A histidine sits at the heart of this site: the first one in the HEXXH motif that helps hold the catalytic metal of peptide deformylase, the bacterial enzyme that trims the formyl group from new proteins. Around it lie a glycine-rich loop, a short strand and one face of a helix. The binder is a nanobody, a single antibody domain that reaches its target mostly through three loops, CDR1, CDR2 and CDR3.

Target, peptide deformylase: MRGLVVLTIVKYPESVLREKAVPVEKMDKKLDVLINDMADSMYENDGVGLAAPQVGISKQVIVLDIGHGLRSLYNPEIIEKSDEEESMEEGCLSLPEILVHVSRPSRIVVRGRNEYDKLVQVEAEGLLARVLQHEIDHLNGLLIVDFASSVARSFLKSKLKKLEKNL

Starting nanobody: QVQLQESGGGLVQPGGSLRLSCAASGFTSSILANRWYRQAPGEEREFVAFIETSTGDTNYADSVKGRFTISRDNGKNTLYLQMNSLKPEDTAVYFCVAVLSSFQLSWGQGTQVTVSS

Folding the sequences together gives this model.
């Protein structure tokens, strides 16, 4: 009988957040457990998305739920991006109390495998597109602070220093 | 910090209608989407409806499709749930929820809806 598992959310500047995550080679019970544990951890933190590096696991696995139910993808790849971009404020469970304006393509197509090991393509716009890009960035070692303007970076400096000292 | 306050609940007869409101206040992150949840006594919270701010896309639980309509007045930061053809099984505390730009949820306090003759 599986109980609730809430994984520790890894915080900046932990090195796993900067790694390029390793592709999943096969769908197995270990991956299934990881997906479920990530989903539970996302919900317990009132989050809308989570990537495996954020729970200390350097694998290409993401989960999200923007309001349409849980989705999970492994080995996701953005295969199409719109030329049109939109700037929106973003936050991150791994960067407490930090918000950054991030410009991103407004529409994307993501290819990956779902929790049933089926190859799927997700056409996304709006919030879904934004969250997908945010979570896929984690798989490439990217954090929202990497997109901050020089002005925003000066305001973030003390907050980032504070997070570094809590290591 | 977004603060959410529901209103508009109450007692209504089967077949009746209610309109719930949820007012957002405070200096906050942007609201990217909203949800309504409900919880009957002794039950787990149940998804009811969703609306995304930027696209206007909506989604509903099967149990309420065709009877409930979620909407948002962006100018007033107010979320609505229009509930028509109410049934006794709709009796619950209704919660509004905001999806914040921090990618976290903020919950309201809840408002009671009772459908009884």

Both chains are numbered sequentially from the first residue shown, so the nanobody numbers don't follow an antibody scheme. The structures are computed, and binding effects are judged in silico from how a model rates each interface; nothing here is measured.

In the starting design, the binder's CDR3 does much of the work. Its Phe103 packs against the target's His134, Val48, Glu90, Arg130 and Val131, and its backbone hydrogen-bonds with that of Val48. Next door, Gln104 reaches the backbone of Asn45, Leu105 pairs backbone to backbone with Asp46, and Ser101 bonds to Glu89. From CDR1, Arg35 hydrogen-bonds to the backbone of Asp65 and Ile66, while Leu32 packs on Met88 and Leu127. From CDR2, Glu52 bonds to the backbone of Leu127, and Phe50 covers Ile66, Gly67 and His68. Each candidate below changes the best design so far, which I call the working design.

I only have budget for mutations that improve binding. Does Phe103 to Leu with Gln104 to Arg qualify? It doesn't; predicted binding is flat. Leu103 still packs on the target's Val48 and His134 but gives up the backbone bond to Val48 and the contacts with Glu90, Arg130 and Val131. Arg104 keeps Leu93 and loses the bond to Asn45. The binder's Leu105 now also packs on Val48, but that small gain doesn't clearly explain why so many losses cost so little. The working design stays as it was.

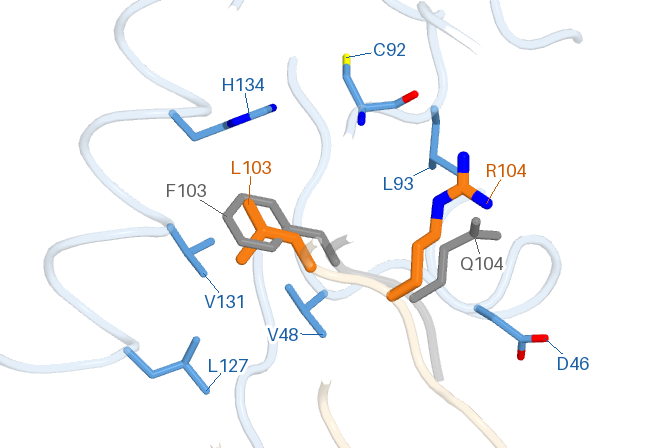
Phe103 to Leu and Gln104 to Arg in the binder, old side chains in gray and new in orange, beside target residues in blue including Val48, Leu93 and His134. The close-ups each come from a single predicted structure, whose polar contacts are dashed; the text counts only contacts that most of the models share.

Briefly: Val99 to Leu, Phe103 to Leu and Gln104 to Ile, and binding? Impaired, and by a large margin in the prediction. Val99 only grazes the target's Val48, Ile66 and Leu127 beforehand, while Phe103 and Gln104 are central contacts. The model can't settle on a reliable placement for the new trio, so there are no new contacts to read. One likely factor is that Ile104, being purely greasy, can't replace Gln104's hydrogen bond to Asn45. The working design is unchanged.

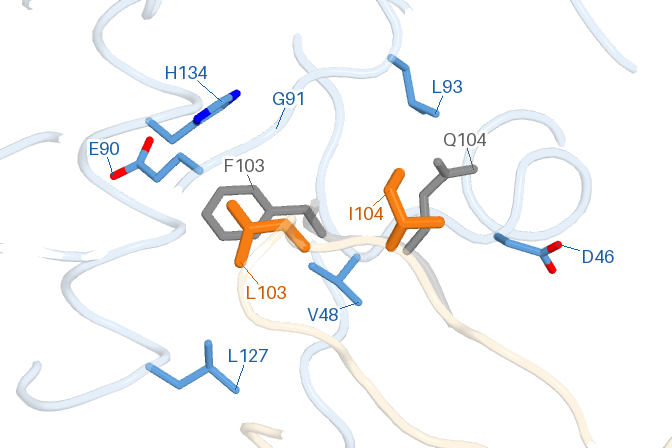
Phe103 to Leu and Gln104 to Ile in the binder, near the target's Asp46, Val48, Leu93 and His134.

Is the candidate with Phe103 to Arg and Gln104 to Arg worth pursuing for binding? No, it is predicted to bind worse. On paper Arg103 looks busy: it forms a salt bridge with the target's Glu90, hydrogen-bonds to His134 and still packs on Val48 and Val131. Arg104 even keeps the bond to Asn45's backbone. The first candidate carries the same Arg104, so the comparison isolates position 103, where Leu fares better than Arg. Perhaps the cost of pulling a charged side chain out of water outweighs its new bonds. The mutations are dropped.

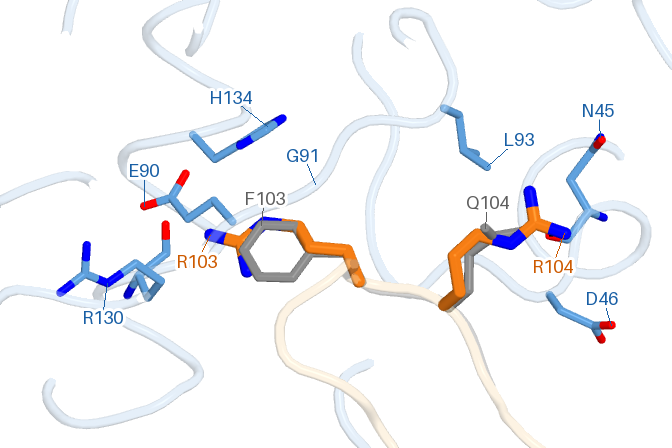
Phe103 to Arg and Gln104 to Arg in the binder, with the target's Asn45, Glu90, Leu93, Arg130 and His134.

Does the candidate with Ser101 to Gln and Gln104 to Phe show enhanced affinity over the working design? No, it is diminished, with a large predicted drop. Ser101 is a small residue that bonds to the target's Glu89 and pairs through its backbone with Gly91; Gln104 holds Asn45 and packs on Asp46 and Leu93. With both replaced, the predicted complex loses its definition. Gln101 is considerably bulkier than Ser, which may crowd this tight stretch, but the two changes can't be separated. Neither is kept.

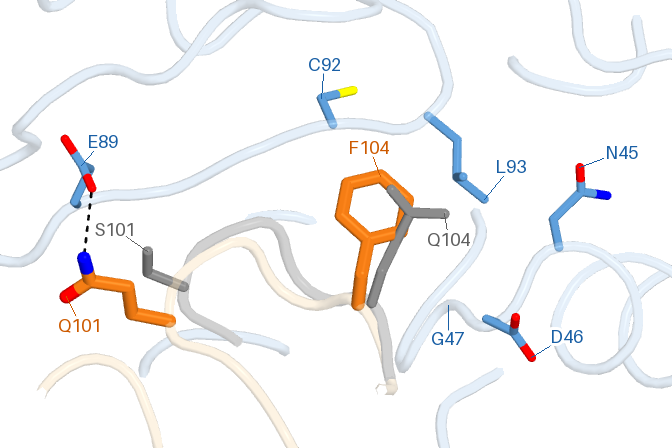
Ser101 to Gln and Gln104 to Phe in the binder, near the target's Asn45, Asp46, Glu89 and Leu93.

Can you tell me, please, whether binding to the target gets worse or better with Ser102 to Ala, Phe103 to Tyr and Leu105 to Phe? Worse, most likely, and the predicted loss is large. Ser102 only brushes the target's Gly91, Cys92 and Leu99, whereas Phe103 fills the space by His134 and Leu105 packs on Asp46. No dependable arrangement emerges for the variant. Tyr103 brings a polar hydroxyl to a spot where Phe has none, a possible source of trouble, though Phe105 may matter as much. The working design carries on.

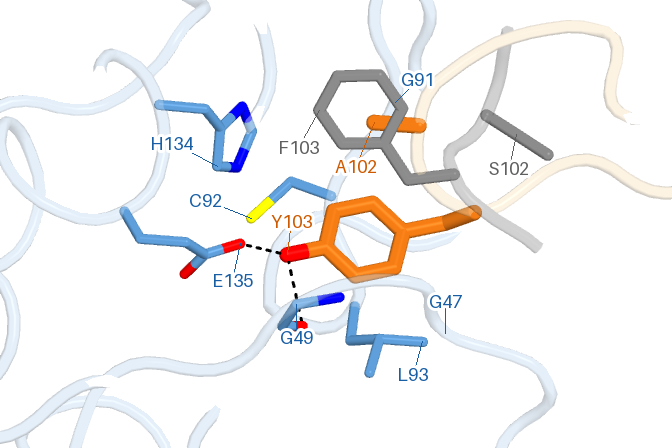
Ser102 to Ala and Phe103 to Tyr in the binder, with the target's Gly91, Cys92, Leu93 and His134.

I only have budget for mutations that improve binding. Do Val99 to Ser and Ser102 to His qualify? They don't; predicted binding goes down sharply. Both starting residues touch the target only lightly, Val99 near Val48, Ile66 and Leu127, and Ser102 near Gly91, Cys92 and Leu99. Yet the model loses confidence in the whole arrangement. His is much larger than Ser, so crowding at 102 is one plausible reason. Light contact, evidently, doesn't mean a position is free to change. Both mutations are set aside.

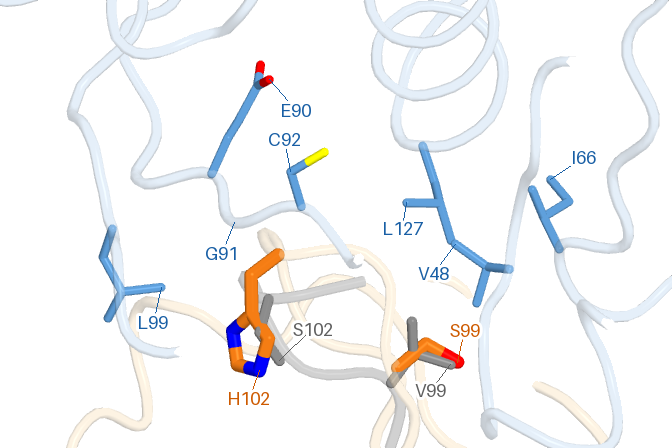
Val99 to Ser and Ser102 to His in the binder, near the target's Val48, Cys92, Leu99 and Leu127.

Briefly: Leu32 to Ala, Glu52 to Gln and Leu105 to Tyr, and binding? Impaired, with a large predicted loss. This candidate disturbs all three loops at once. Leu32 packs on the target's Met88 and Leu127, Glu52 bonds to the backbone of Leu127, and Leu105 pairs with Asp46. Afterward the model offers no pose to trust. Ala32 is smaller and has less greasy surface to offer Met88 and Leu127, which probably doesn't help, but the blame can't be divided. The working design remains in place.

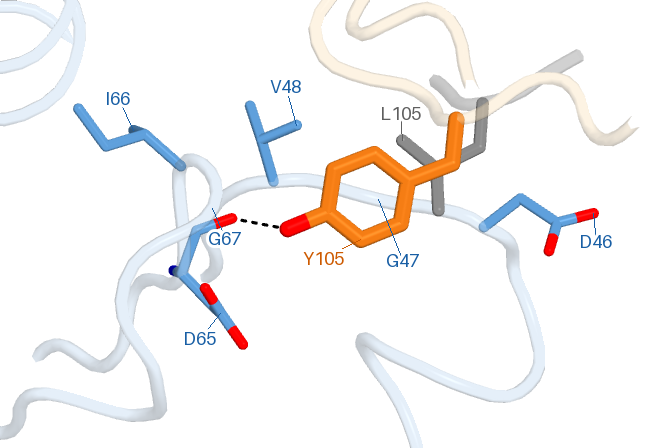
Leu105 to Tyr in the binder, near the target's Asp46, Gly47 and Val48.

Is the candidate with Arg35 to Tyr and Ser102 to Ala worth pursuing for binding? Not for binding; the prediction is about unchanged. Arg35 starts with hydrogen bonds to the backbone of the target's Asp65 and Ile66. Tyr35 instead bonds to the backbone of Gly67 and packs on Ile66 and Gly67, so one polar, sizeable side chain seems to stand in for another. Ala102 keeps the same faint contacts as Ser102, which suggests that Ala there isn't harmful in itself. The working design is not replaced.

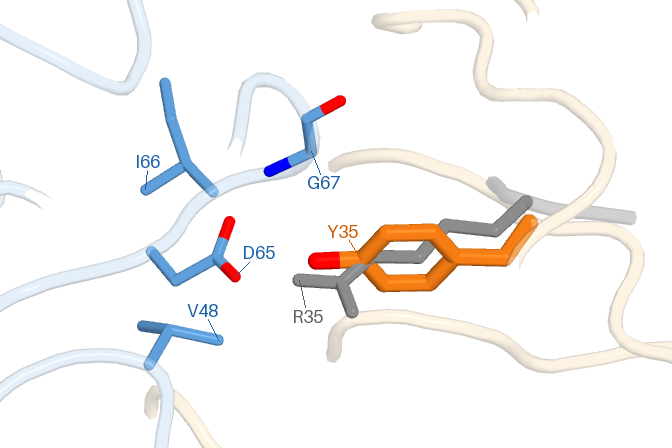
Arg35 to Tyr in the binder, with the target's Val48, Asp65, Ile66 and Gly67.

Does the candidate with Arg35 to Gly, Ser102 to Ile and Phe103 to Met show enhanced affinity over the working design? No, it is much diminished in the prediction. Gly35 has no side chain to bond with Asp65 and Ile66, Ile102 is bulkier than Ser beside Gly91 and Cys92, and Met103 replaces the aromatic ring near His134. The pose is too uncertain to show which change matters most. The added bulk at 102 is a reasonable suspect, no more than that. All three are discarded.

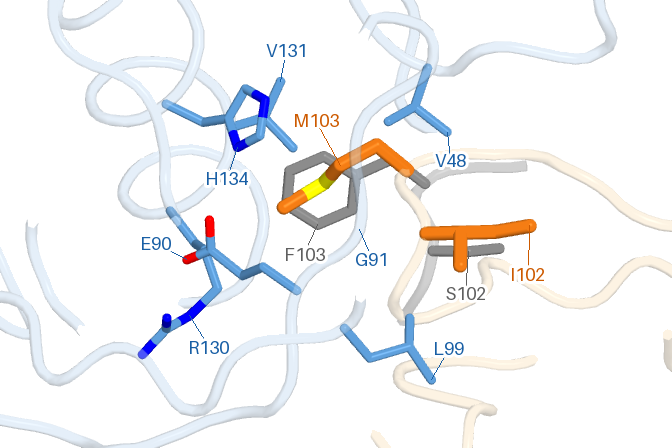
Ser102 to Ile and Phe103 to Met in the binder, near the target's Val48, Gly91, Leu99 and His134.

Can you tell me, please, whether binding to the target gets worse or better with Arg35 to Leu and Thr55 to Ile? Better, most likely. Leu35 gives up the bonds to Asp65 and Ile66 and keeps only its packing on Gly67. Ile55 still packs on Glu125, as Thr did. Elsewhere the binder's Tyr37 bonds to the backbone of Gly67, Phe47 packs on His68 and Val99 packs on Leu127, while Phe50 lets go of Gly67 and Leu105 of Asp46. These shifts may compensate for the lost bonds, but they don't show which mutation helps. Leu35 and Ile55 both enter the working design.

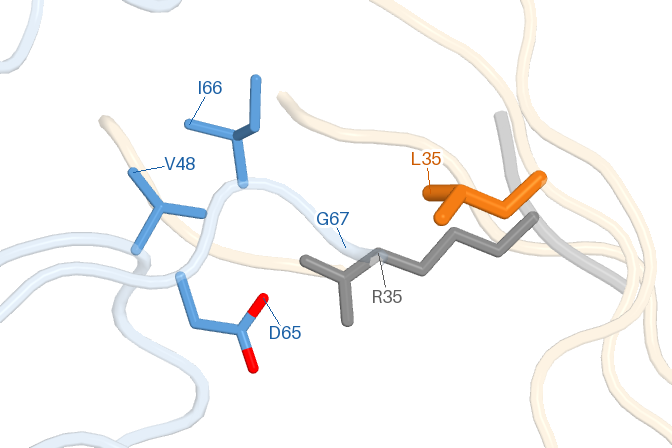
Arg35 to Leu in the binder, with the target's Asp65, Ile66 and Gly67.

I only have budget for mutations that improve binding. Does Ala33 to Gly, Leu35 to Arg and Phe103 to Leu qualify? It qualifies; predicted binding goes up. Arg35 returns, and with it the bonds to the backbone of Asp65 and Ile66. Leu103 packs on fewer residues than Phe, just Val48 and His134, but here it keeps the backbone bond to Val48. Asn59 gains a bond to the backbone of Gly67, while Tyr37 loses its own. The restored Arg35 bonds may contribute, though the previous gain came without them, so the credit stays shared. The working design now has Gly33, Arg35, Ile55 and Leu103.

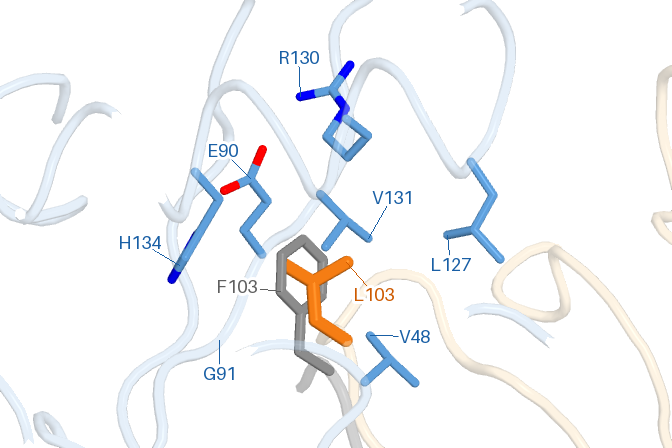
Phe103 to Leu in the binder, near the target's Val48, Glu90, Arg130, Val131 and His134.

Briefly: Glu52 to Phe, Asn59 to Tyr and Leu103 to Ser, and binding? Impaired, with a large predicted drop. Glu52 bonds to the backbone of the target's Leu127, Asn59 bonds to that of Gly67 and packs on His68, and Leu103 sits against Val48 and His134. Once all three change, the model can't place the interface with any certainty. Phe52 can't make Glu52's side-chain hydrogen bond, a likely part of the problem. The working design keeps its residues.

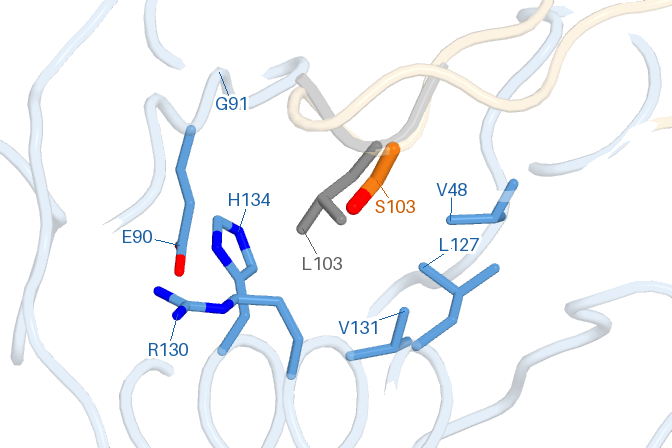
Leu103 to Ser in the binder, laid onto the earlier design's pose, near the target's Val48, Val131 and His134.

Is the candidate with Thr58 to Tyr and Val99 to Thr worth pursuing for binding? Yes, it is predicted to bind better. Neither mutated residue changes its own contacts much: Tyr58 still just skims His68, and Thr99 still packs on Leu127. The visible gains are nearby, where Asp57 now hydrogen-bonds to His68 and packs on it, and Gln104 regains its bond to the backbone of Asn45. Thr is close to Val in size, which may be why it fits at 99. Tyr58 and Thr99 join the working design.

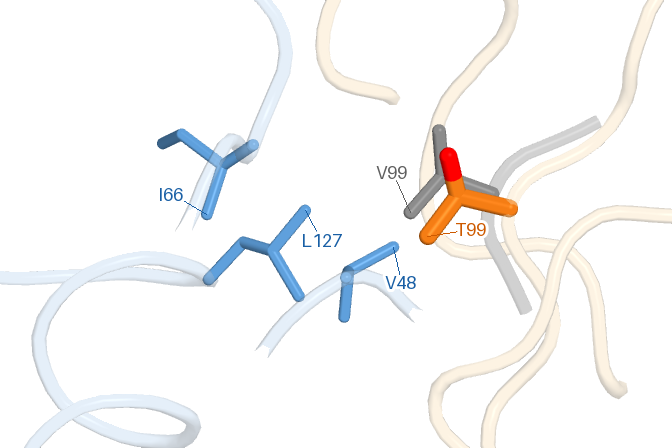
Val99 to Thr in the binder, with the target's Val48, Ile66 and Leu127.

Does the candidate with Tyr58 to Leu, Leu103 to Asp and Gln104 to Gly show enhanced affinity over the working design? No, it is far weaker in the prediction. Here the pose can be read. Asp103 packs on Gly91 but loses Val48 and His134, including the backbone bond to Val48. Gly104 only skims Asp46, Gly47 and Val48, and with no side chain it can't hold Asn45. Leu58 touches His68 as lightly as Tyr did. The losses at 103 and 104 plausibly explain the drop together. The working design stands.

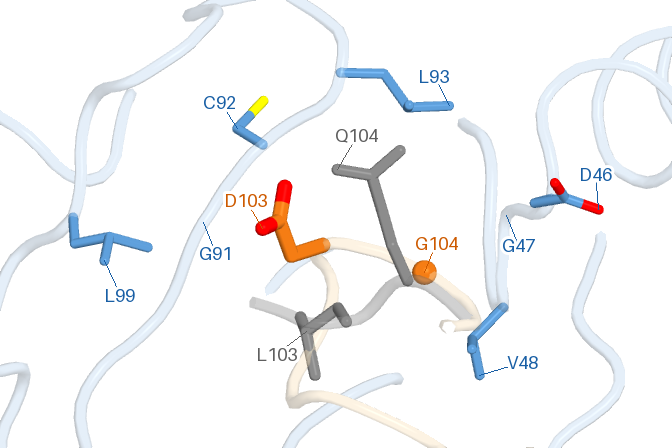
Leu103 to Asp and Gln104 to Gly in the binder, near the target's Asp46, Val48, Gly91 and Leu93.

Can you tell me, please, whether binding to the target gets worse or better with Glu52 to Lys and Asp57 to Lys? Worse, most likely, and by a wide margin. Glu52 bonds to the backbone of Leu127 and packs on it, and Asp57 bonds to His68. Both acids become bases, and the model no longer finds a convincing fit. Reversing two charges at once probably upsets an edge where the acids are already well used, though the pair can't be untangled. Neither Lys is adopted.

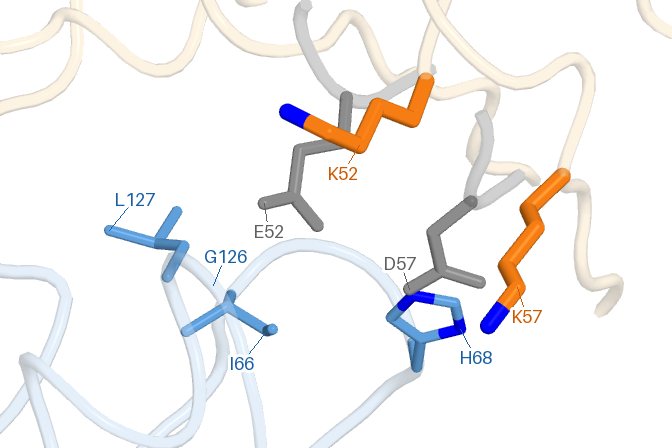
Glu52 to Lys and Asp57 to Lys in the binder, near the target's Ile66, His68, Gly126 and Leu127.

The best design overall is therefore the one with Thr58 to Tyr and Val99 to Thr added. Relative to the start it carries Ala33 to Gly, Thr55 to Ile, Thr58 to Tyr, Val99 to Thr and Phe103 to Leu, and its predicted binding is far better.

Final nanobody: QVQLQESGGGLVQPGGSLRLSCAASGFTSSILGNRWYRQAPGEEREFVAFIETSIGDYNYADSVKGRFTISRDNGKNTLYLQMNSLKPEDTAVYFCVATLSSLQLSWGQGTQVTVSS

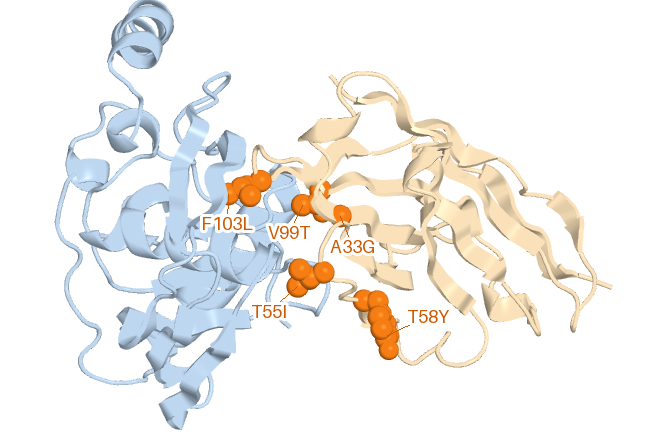
The whole final complex, target in pale blue and binder in pale orange, with the side chains that differ from the start shown as orange spheres.

What does this target want from a binder? The predictions favor a greasy residue at 103, facing Val48 and His134. Leu and Phe both serve; Arg does worse than Leu in a matched comparison, and Ser and Asp appear only in failed combinations. At 104 they favor Gln, which reaches the backbone of Asn45 and packs on Leu93. Arg is tolerated once, while Ile, Phe and Gly appear only in losing sets. Small Ser101, by Glu89, and Leu105, by Asp46, are best left alone, since every candidate that changes them fails, always with other mutations present.

Along the other edge, the predictions favor an acid at 52 for the backbone of Leu127, Asp57 for His68, and a compact side chain at 99, such as Thr or Val, against Leu127. Position 35 is more forgiving: Arg, Tyr and Leu all appear in candidates that hold or gain, and Arg offers bonds to Asp65 and Ile66. At 102, Ser or Ala looks safer than anything bulky. Above all, avoid trading the greasy contact at His134 for charge, and avoid changing several central CDR3 residues at once, which often leaves the model without a clear pose and the reader without a clear cause.